The target is a Mut7-C RNase domain-containing protein from Pseudomonadota: MAPMPATTQMPLLFCDAMLASLARWLRAAGYDTSLAPASATDRAVLDTCRAQSRIVLTRDRHLAAHAGVCVHARLLAADRLDAQAVELTAALGIDWTRAPFSRCLLDNTPLHEATEQERQRVPPRARGLPGPFRACPLCGRLYWPGSHVRRMQSRLQQWHALARSTSPPG

The starting binder is a nanobody (VHH): QLQLVESGGGLVQAGGSMRLSCAASRNILSYALGWHRQAPGKQRELVAKIQYLSTGYADSVKGRFTISRDNTKNTVYLQMNSLKVEDTAVYYCAAADTSTGKLYWGQGTQVTVSS

Backbone model:
């Protein structure tokens, strides 16, 4: 298959407040994903998504219906995370293995390779790991291939495989 | 290049309030924004962050500080209420490009809380 045209960009995503776990996983896969606070109004969410050309991800039928004229919205049918992962690959082409741990799970900022000073904040027992060591430039959170990151990477791989087994051939 | 300029710092008595502003030299819509502070003898720490509608705060300031933004003025604010002596620090505005991760800092503004 020919690669996607150069003018095709990765989707910019916006999760409503009920999808906090999904937003964290989309960030873990490397997608630019904003998350609405619980206090956000439907209008504020839609205005933000329109201004940023973000696809709204939601399970709220009212929000999805209100958005359909002015904002691209995806009403998720699945209520469980594993099924949502497959649904998003089918609907939006989400590749769960595209760029694992390239974005901060907490604030969506692209990560950079940890500097030597930043690596000093890694627990001593983990400093000898082969890396990569990455840090969020905004909040300073560190990411390295300890057991937690490896478990999440394995989950992303599992979703990638599952989505391929249930999707039409590309 | 994005330039950030803080203002609004100064001297305030404990229990008082103060609002910091950070003016950006260009549109801030695609940036994750934050306020950091560095007290004498301490490492710089994140105080508050905002990306669009989502905010986060350090535990030491939750309920007392509020971050906000005005995209039409390319400005981010930090409203600081119920100030304590331990809030004394230089406060820095930070902006991270959400597409590249490049980080920009302001030069800082001093906040001094007297008892």
């Amino acid at each position: 298959m020919a690669p996607m045209p150069a003018t095709t960009q990765m989707p910019l995503l916006f999760c409503d407040a009920m999808l906090a776990s999904l937003a964290r996983w989309l960030r873990a896969a490397g997608y630019d994903t904003s998350l609405a606070p619980a206090s956000a109004t439907d209008r504020a969410v839609l205005d933000t998504c329109r201004a940023q050309s973000r696809i709204v991800l939601t399970r709220d039928r009212h929000l999805a219906a209100h958005a359909g004229v002015c904002v691209h919205a995806r009403l998720l049918a699945a209520d469980r995370l594993d099924a949502q992962a497959v649904e998003l690959t089918a609907a939006l082409g989400i590749d769960w293995t595209r760029a694992p741990f390239s974005r901060c799970l907490l604030d969506n900022t692209p990560l950079h390779e940890a500097t030597e000073q930043e690596r000093q904040r890694v627990p001593p027992r983990a400093r000898g790991l082969p890396g990569p060591f990455r840090a969020c430039p905004l909040c300073g959170r560190l990411y390295w291939p300890g057991s937690h990151v490896r478990r999440m990477q394995s989950r992303l791989q599992q979703w990638h495989a599952l989505a391929r087994s249930t999707s039409p051939p590309g | 290049q994005l330039q950030l300029v803080e203002s609004g710092g100064g001297l305030v008595q404990a229990g008082g309030s103060m609002r910091l502003s950070c003016a950006a030299s260009r549109n801030i819509l695609s940036y994750a924004l934050g306020w950091h502070r560095q007290a004498p003898g301490k490492q710089r720490e994140l105080v508050a962050k905002i990306q669009y509608l989502s905010t986060g705060y350090a535990d030491s300031v939750k309920g007392r500080f509020t971050i906000s933004r005005d995209n039409t003025k390319n400005t981010v604010y930090l409203q600081m209420n119920s100030l304590k002596v331990e809030d004394t620090a230089v406060y820095y505005c930070a902006a991270a490009d959400t597409s590249t991760g490049k980080l920009y800092w302001g030069q800082g503004t001093q906040v001094t809380v007297s008892s």

Residues are numbered sequentially along each chain, not by an antibody scheme, and belong to the binder unless assigned to the target. All structures and binding changes are computed, not measured.

On one side of the site, CDR2 residues Tyr52, Leu53 and Ser54 meet target Leu35, Pro37, Arg54 and the helix bearing Thr48 and Gln52, which CDR1 Leu29 also reaches. The other side consists of target loops. There, Lys49 forms a salt bridge with target Asp107, the Thr98 backbone hydrogen bonds to target Arg103, and His36, Leu46 and Leu103 meet the target stretch from Pro137 to Cys139. Each round is compared with the baseline, the best design so far.

## Round 1: Ala32 and Asp97

Mutating Ala32 to Arg and Asp97 to Phe seems to diminish predicted affinity sharply. In the baseline, CDR1 Ala32 grazes target Thr109 and Leu138, and CDR3 Asp97 grazes target Pro110. The variant cannot be placed reliably and is dropped. The larger side chains may crowd these loops, but their effects are not separated.

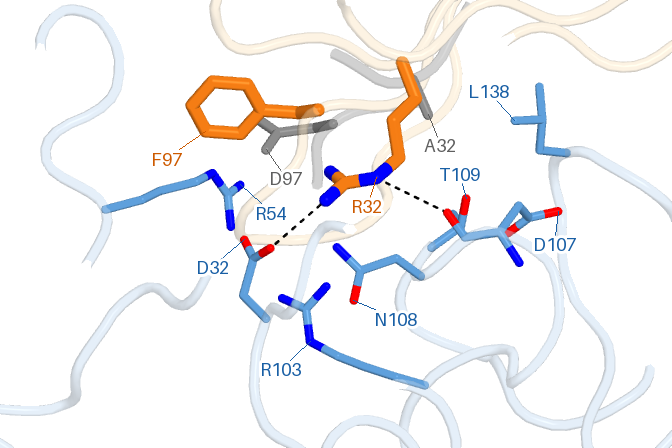
Ala32 to Arg and Asp97 to Phe, with old side chains gray, new ones orange, and target residues including Arg103, Thr109 and Leu138 blue. Each close-up shows one of several predicted models, with close polar atoms joined by dashes; a bond that most other predictions lack is treated as absent in the text.

## Round 2: Ala96

Introducing Ala96 to Ile gives a decline in predicted binding. This CDR3 alanine lightly touches target Thr109 and Leu138, where a branched side chain may not fit. No dependable complex emerges to confirm this, and alanine stays.

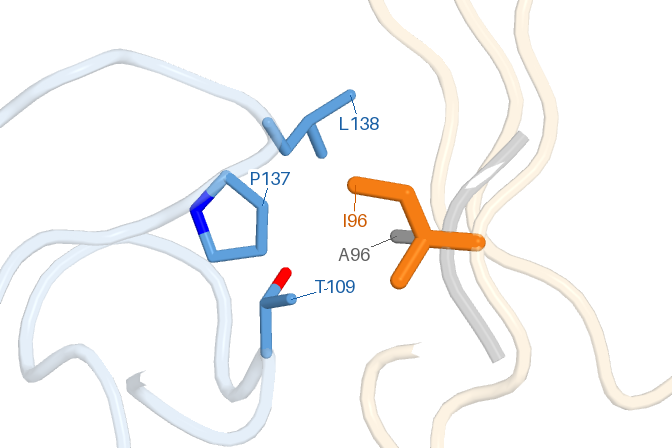
Ala96 to Ile, with target Thr109, Pro137 and Leu138.

## Round 3: Ser99

Modelled engagement of the target by the Ser99 to Ala variant is essentially unchanged. Both residues make only marginal contact with target Arg103 and Pro110, suggesting that this CDR3 hydroxyl contributes little. The baseline keeps serine.

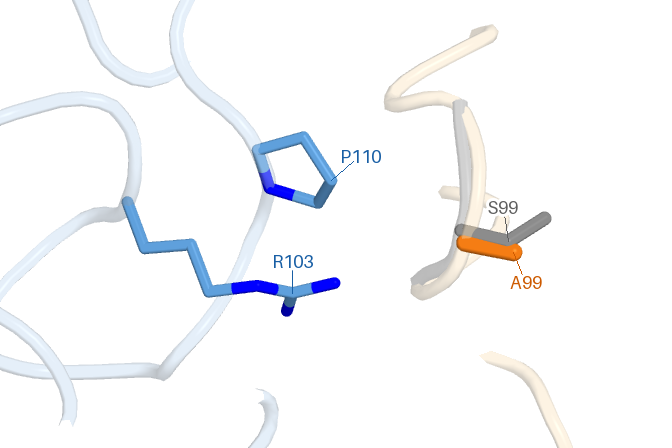
Ser99 to Ala, with target Arg103 and Pro110.

## Round 4: Leu33

In a word, the prediction for Leu33 to Ser is worse. Leu33, in CDR1, only brushes target Leu138, and the variant's placement is uncertain, so contacts do not explain the loss. The leucine, which is retained, may support the nanobody's own hydrophobic packing.

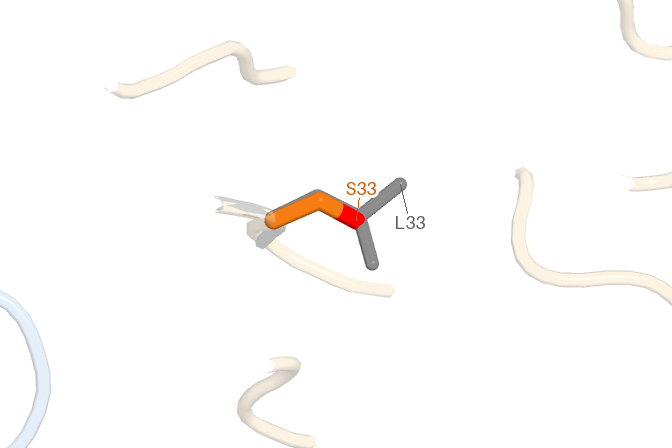
Close-up of Leu33 to Ser.

## Round 5: Tyr52 and Leu53

With Tyr52 to Leu and Leu53 to His, predicted binding goes down. Tyr52 rests against target Thr48 and Gln52 and hydrogen bonds to target Arg54, while Leu53 lies on target Pro37. The variant has no reliable binding geometry and is discarded. Losing the ring at 52, adding polarity at 53, or both could be responsible.

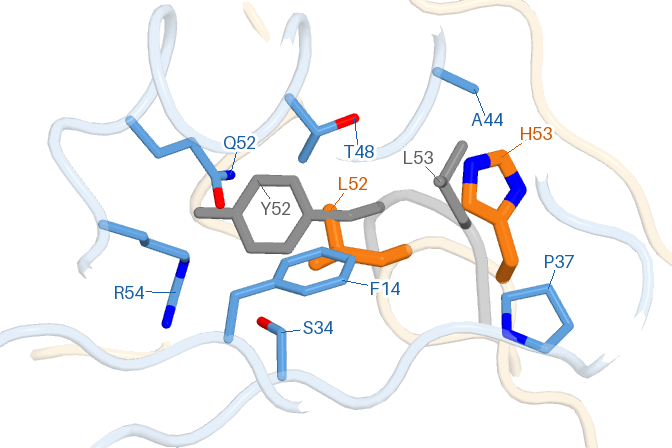
Tyr52 to Leu and Leu53 to His, with target Pro37, Thr48, Gln52 and Arg54.

## Round 6: Tyr52

Tyr52 to Arg appears to diminish computed affinity greatly and is not kept. It replaces the ring lying against the target helix with a flexible, positively charged chain near target Arg54. Lost packing and charge repulsion are plausible causes, though the complex is too uncertain to show either.

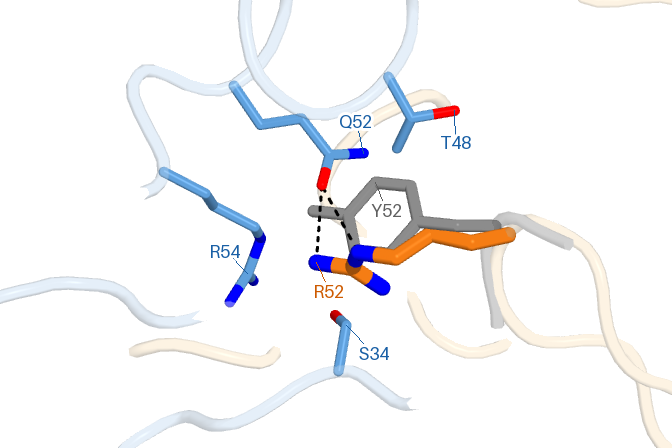
Tyr52 to Arg, with target Thr48, Gln52 and Arg54.

## Round 7: Ala32

Introducing Ala32 to Ser yields a large improvement in predicted binding. Where alanine only skims target Thr109 and Leu138, serine hydrogen bonds to the backbone of target Asp107. Binder Gln51 also gains packing against target Ser34 and hydrogen bonds to target Arg27 and the target Leu35 backbone. The small hydroxyl may therefore help seat CDR2 as well as CDR1. This variant becomes the baseline.

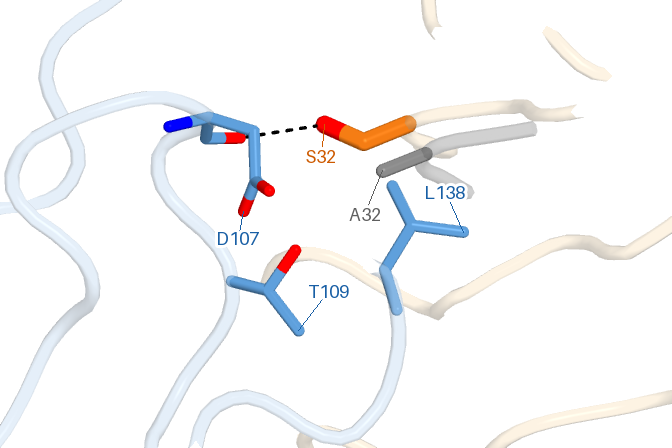
Ala32 to Ser, with target Asp107, Thr109 and Leu138.

## Round 8: Leu29 and Gln51

Predicted engagement by the variant carrying Leu29 to Asn and Gln51 to His stays about level. Asn29 keeps a backbone hydrogen bond to target Gln52 but loses the packing there. His51 keeps its hold on target Ser34 and trades contacts with target Arg27, Leu35 and Asp107 for a hydrogen bond and packing with target Asn108. Elsewhere, Lys49 gains contact with target Cys139, and Tyr52 loses a hydrogen bond to target Thr48. Gains and losses may cancel, and neither mutation is adopted.

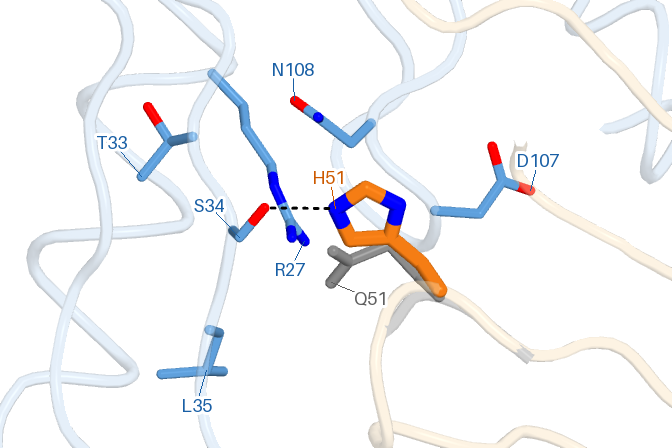
Gln51 to His, with target Arg27, Ser34, Leu35, Asp107 and Asn108.

## Round 9: Gly34

Put briefly, Gly34 to Lys is predicted to be far worse. This CDR1 glycine sits just within reach of target Leu138, probably leaving little room for a long, charged side chain. The variant finds no convincing orientation, and glycine remains.

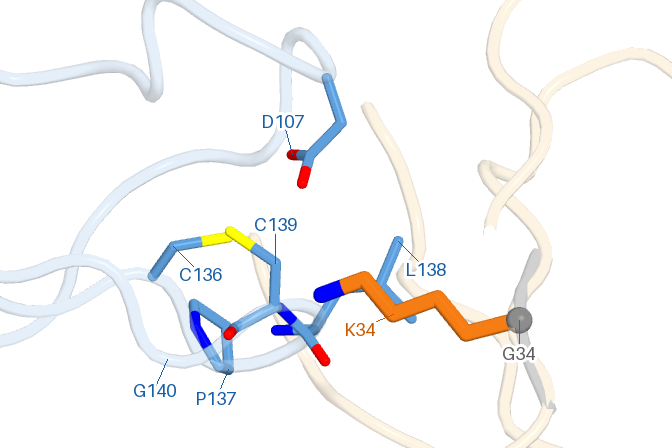
Gly34 to Lys laid onto the baseline pose, with target Asp107, Leu138 and Cys139.

## Round 10: Gln51

For Gln51 to Ser, computed binding drops steeply. Glutamine hydrogen bonds to target Arg27, Ser34 and the Leu35 backbone, whereas serine engages only target Asp107, through packing and a bond to its backbone. Leu29 also loses packing with target Gln52, and Tyr52 a hydrogen bond to the target Ala44 backbone. Serine seems too short to span this polar patch, and the baseline stands.

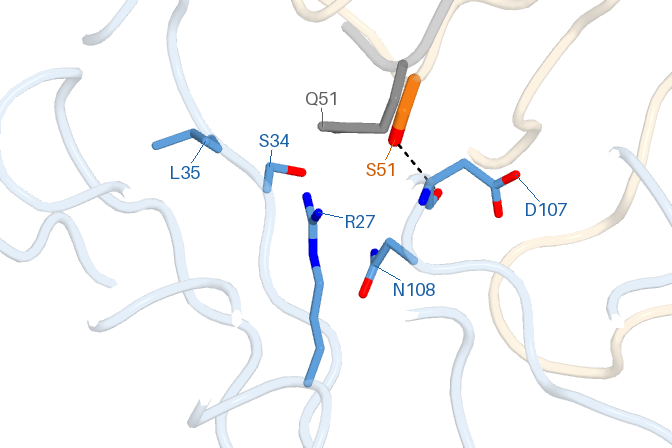
Gln51 to Ser, with target Arg27, Ser34, Leu35 and Asp107.

## Round 11: Thr100

Thr100 to Phe seems to weaken predicted affinity severely and is set aside. The threonine has only glancing contact with target Pro110, and the variant cannot be positioned with confidence, so contacts leave the loss unexplained. A bulky ring might disturb the shape of CDR3.

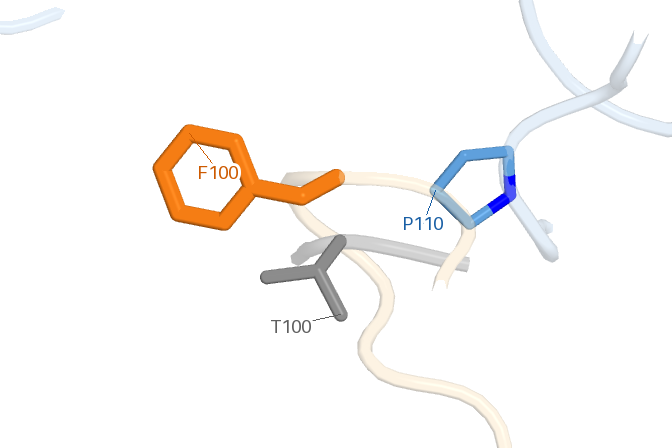
Thr100 to Phe, with target Pro110.

## Round 12: Gln51 and Thr98

Introducing Gln51 to Tyr with Thr98 to Val brings a large decline in expected binding. No trustworthy complex results, and neither mutation is kept. Tyrosine may be too large for the glutamine's network around target Ser34. Thr98 bonds to target Arg103 through its backbone, which valine could also do, but a cost from valine is not excluded.

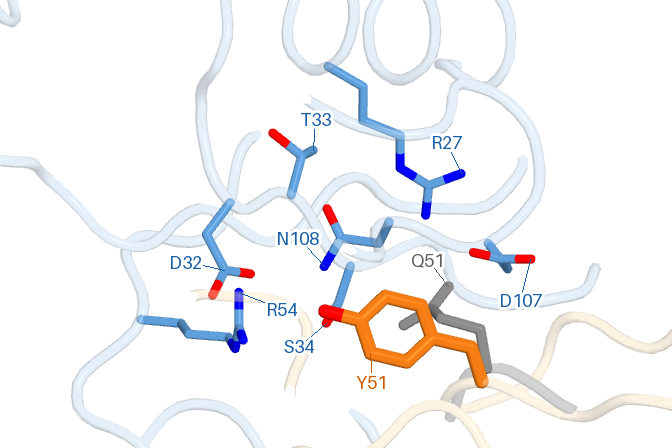
Gln51 to Tyr laid onto the baseline pose, with target Arg27, Ser34, Asp107 and Asn108.

## Round 13: Leu33

Computed engagement by the Leu33 to Met variant persists about unchanged. Methionine brushes target Leu138 as leucine does, and Lys49 gains packing with target Cys139. Taken with round 4, this suggests that position 33 needs hydrophobic bulk more than a particular shape. Leucine stays.

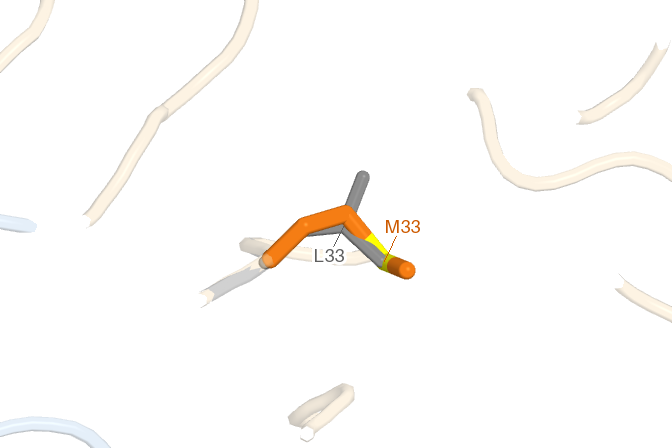
Close-up of Leu33 to Met.

## Round 14: Tyr52

In a word, the prediction for Tyr52 to Phe is better. In the current baseline, tyrosine lies against target Phe14, Ala36 and Thr48 and hydrogen bonds to target Thr48 and the Ala44 backbone. Phenylalanine gives up those bonds but extends the packing to target Pro37, Ala44 and Val45, while binder Ala96 gains packing with target Leu138. Without its hydroxyl, the ring probably settles more fully into this largely nonpolar pocket. The mutation is carried forward.

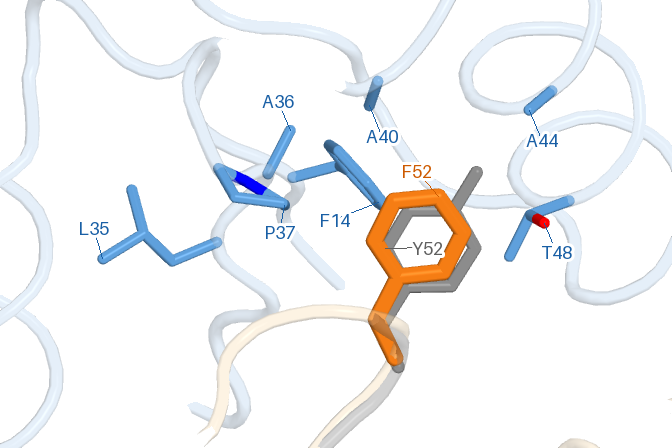
Tyr52 to Phe, with target Phe14, Ala36, Pro37, Ala44 and Thr48.

## Round 15: Ser54

With Ser54 to Glu, predicted binding goes up. Serine's hydrogen bond to the target Leu35 backbone gives way to packing against that residue and a salt bridge with target Arg27. Gln51 loses its bonds to both of these target residues, and Ala96 its packing with target Leu138. The charge pair apparently outweighs these losses, and Glu54 joins the baseline.

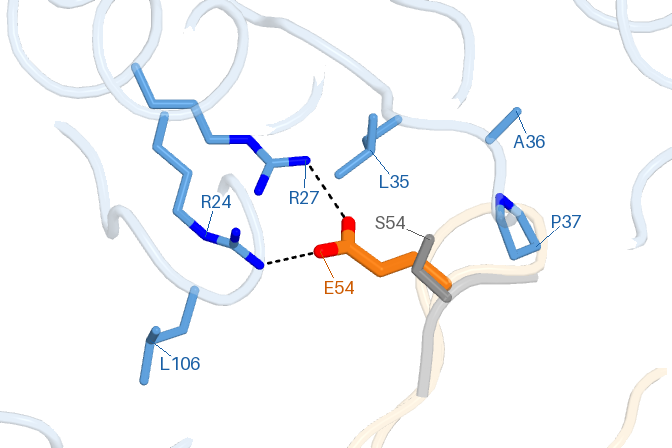
Ser54 to Glu, with target Arg24, Arg27 and Leu35.

## Round 16: Ser32 and Asp97

Ser32 to Ala combined with Asp97 to Leu seems to enhance modelled affinity. Position 32 loses its hydrogen bond to the target Asp107 backbone, and Leu97, like aspartate, only grazes target Pro110. Gln51 gains a hydrogen bond to target Asn108, while Ala96 loses packing with target Thr109. These contacts do not clearly explain the gain. Removing a charge beside the proline may help, but neither mutation can be credited alone. Both are carried forward.

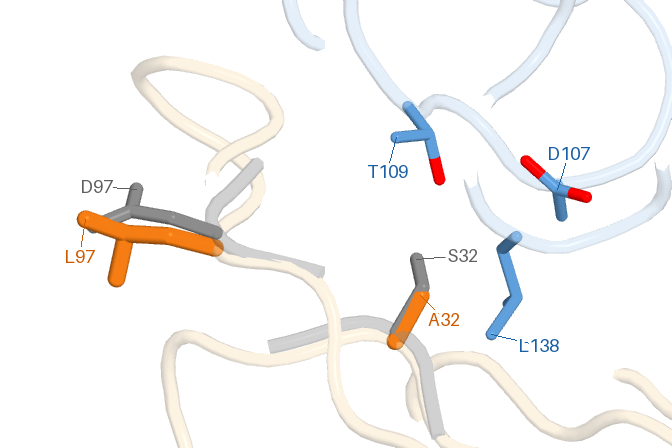
Ser32 to Ala and Asp97 to Leu, with target Asp107, Thr109 and Leu138.

## Round 17: Ser99

Introducing Ser99 to Val produces a decline in predicted binding. Light contact with target Arg103 and Pro110 persists, but Gln51 loses its bond to target Asn108 and Phe52 its packing with target Ala40. Since alanine is tolerated in round 3, the branching of valine may be what shifts the binder. Serine is retained.

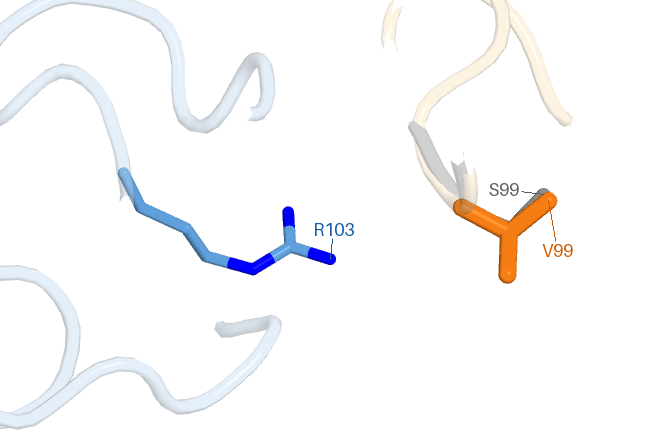
Ser99 to Val, with target Arg103.

## Final design and target preferences

The best design of the series, from round 16, is predicted to bind far better than the start, with a confidently modelled interface. Its net mutations are Tyr52 to Phe, Ser54 to Glu and Asp97 to Leu.

Its sequence is: QLQLVESGGGLVQAGGSMRLSCAASRNILSYALGWHRQAPGKQRELVAKIQFLETGYADSVKGRFTISRDNTKNTVYLQMNSLKVEDTAVYYCAAALTSTGKLYWGQGTQVTVSS

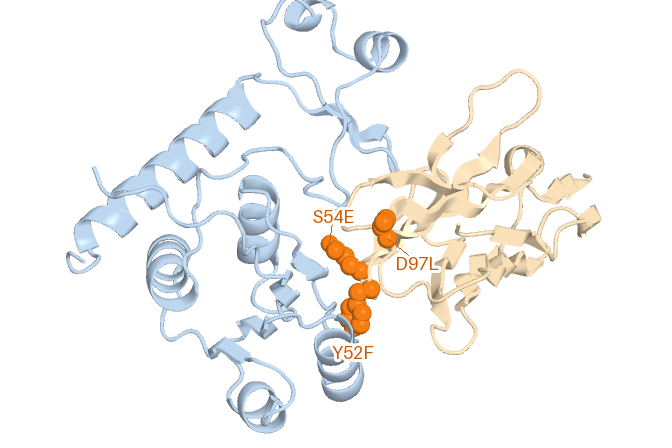
The final complex, with the target pale blue, the binder pale orange, and side chains that differ from the start as orange spheres.

The predictions favor an interface centred on CDR2. Position 52 suits a nonpolar aromatic ring in the pocket around target Phe14, Ala36, Val45 and Thr48, with Leu53 alongside on target Pro37 and Ala40. Position 54 suits an acidic side chain that reaches target Arg27. Position 51 calls for a polar residue long enough to link target Ser34 to the target loop at Asp107 and Asn108: glutamine, or histidine as tested with Asn29. Lys49, His36, Leu46, Leu103 and the Thr98 backbone hold the target loops, although none of these positions is varied alone.

Near target Leu138, the predictions favor small residues (alanine or serine at 32, glycine at 34, alanine at 96), with leucine or methionine at 33. Serine at 32 helps greatly in the starting design, yet the best design pairs Ala32 with Leu97, so a hydrogen bond is best judged in the context of the whole interface. The predictions disfavor arginine at 52, serine at 33 or 51, and added bulk at 34, 96, 99 or 100, even though the original residues at those four positions scarcely touch the target.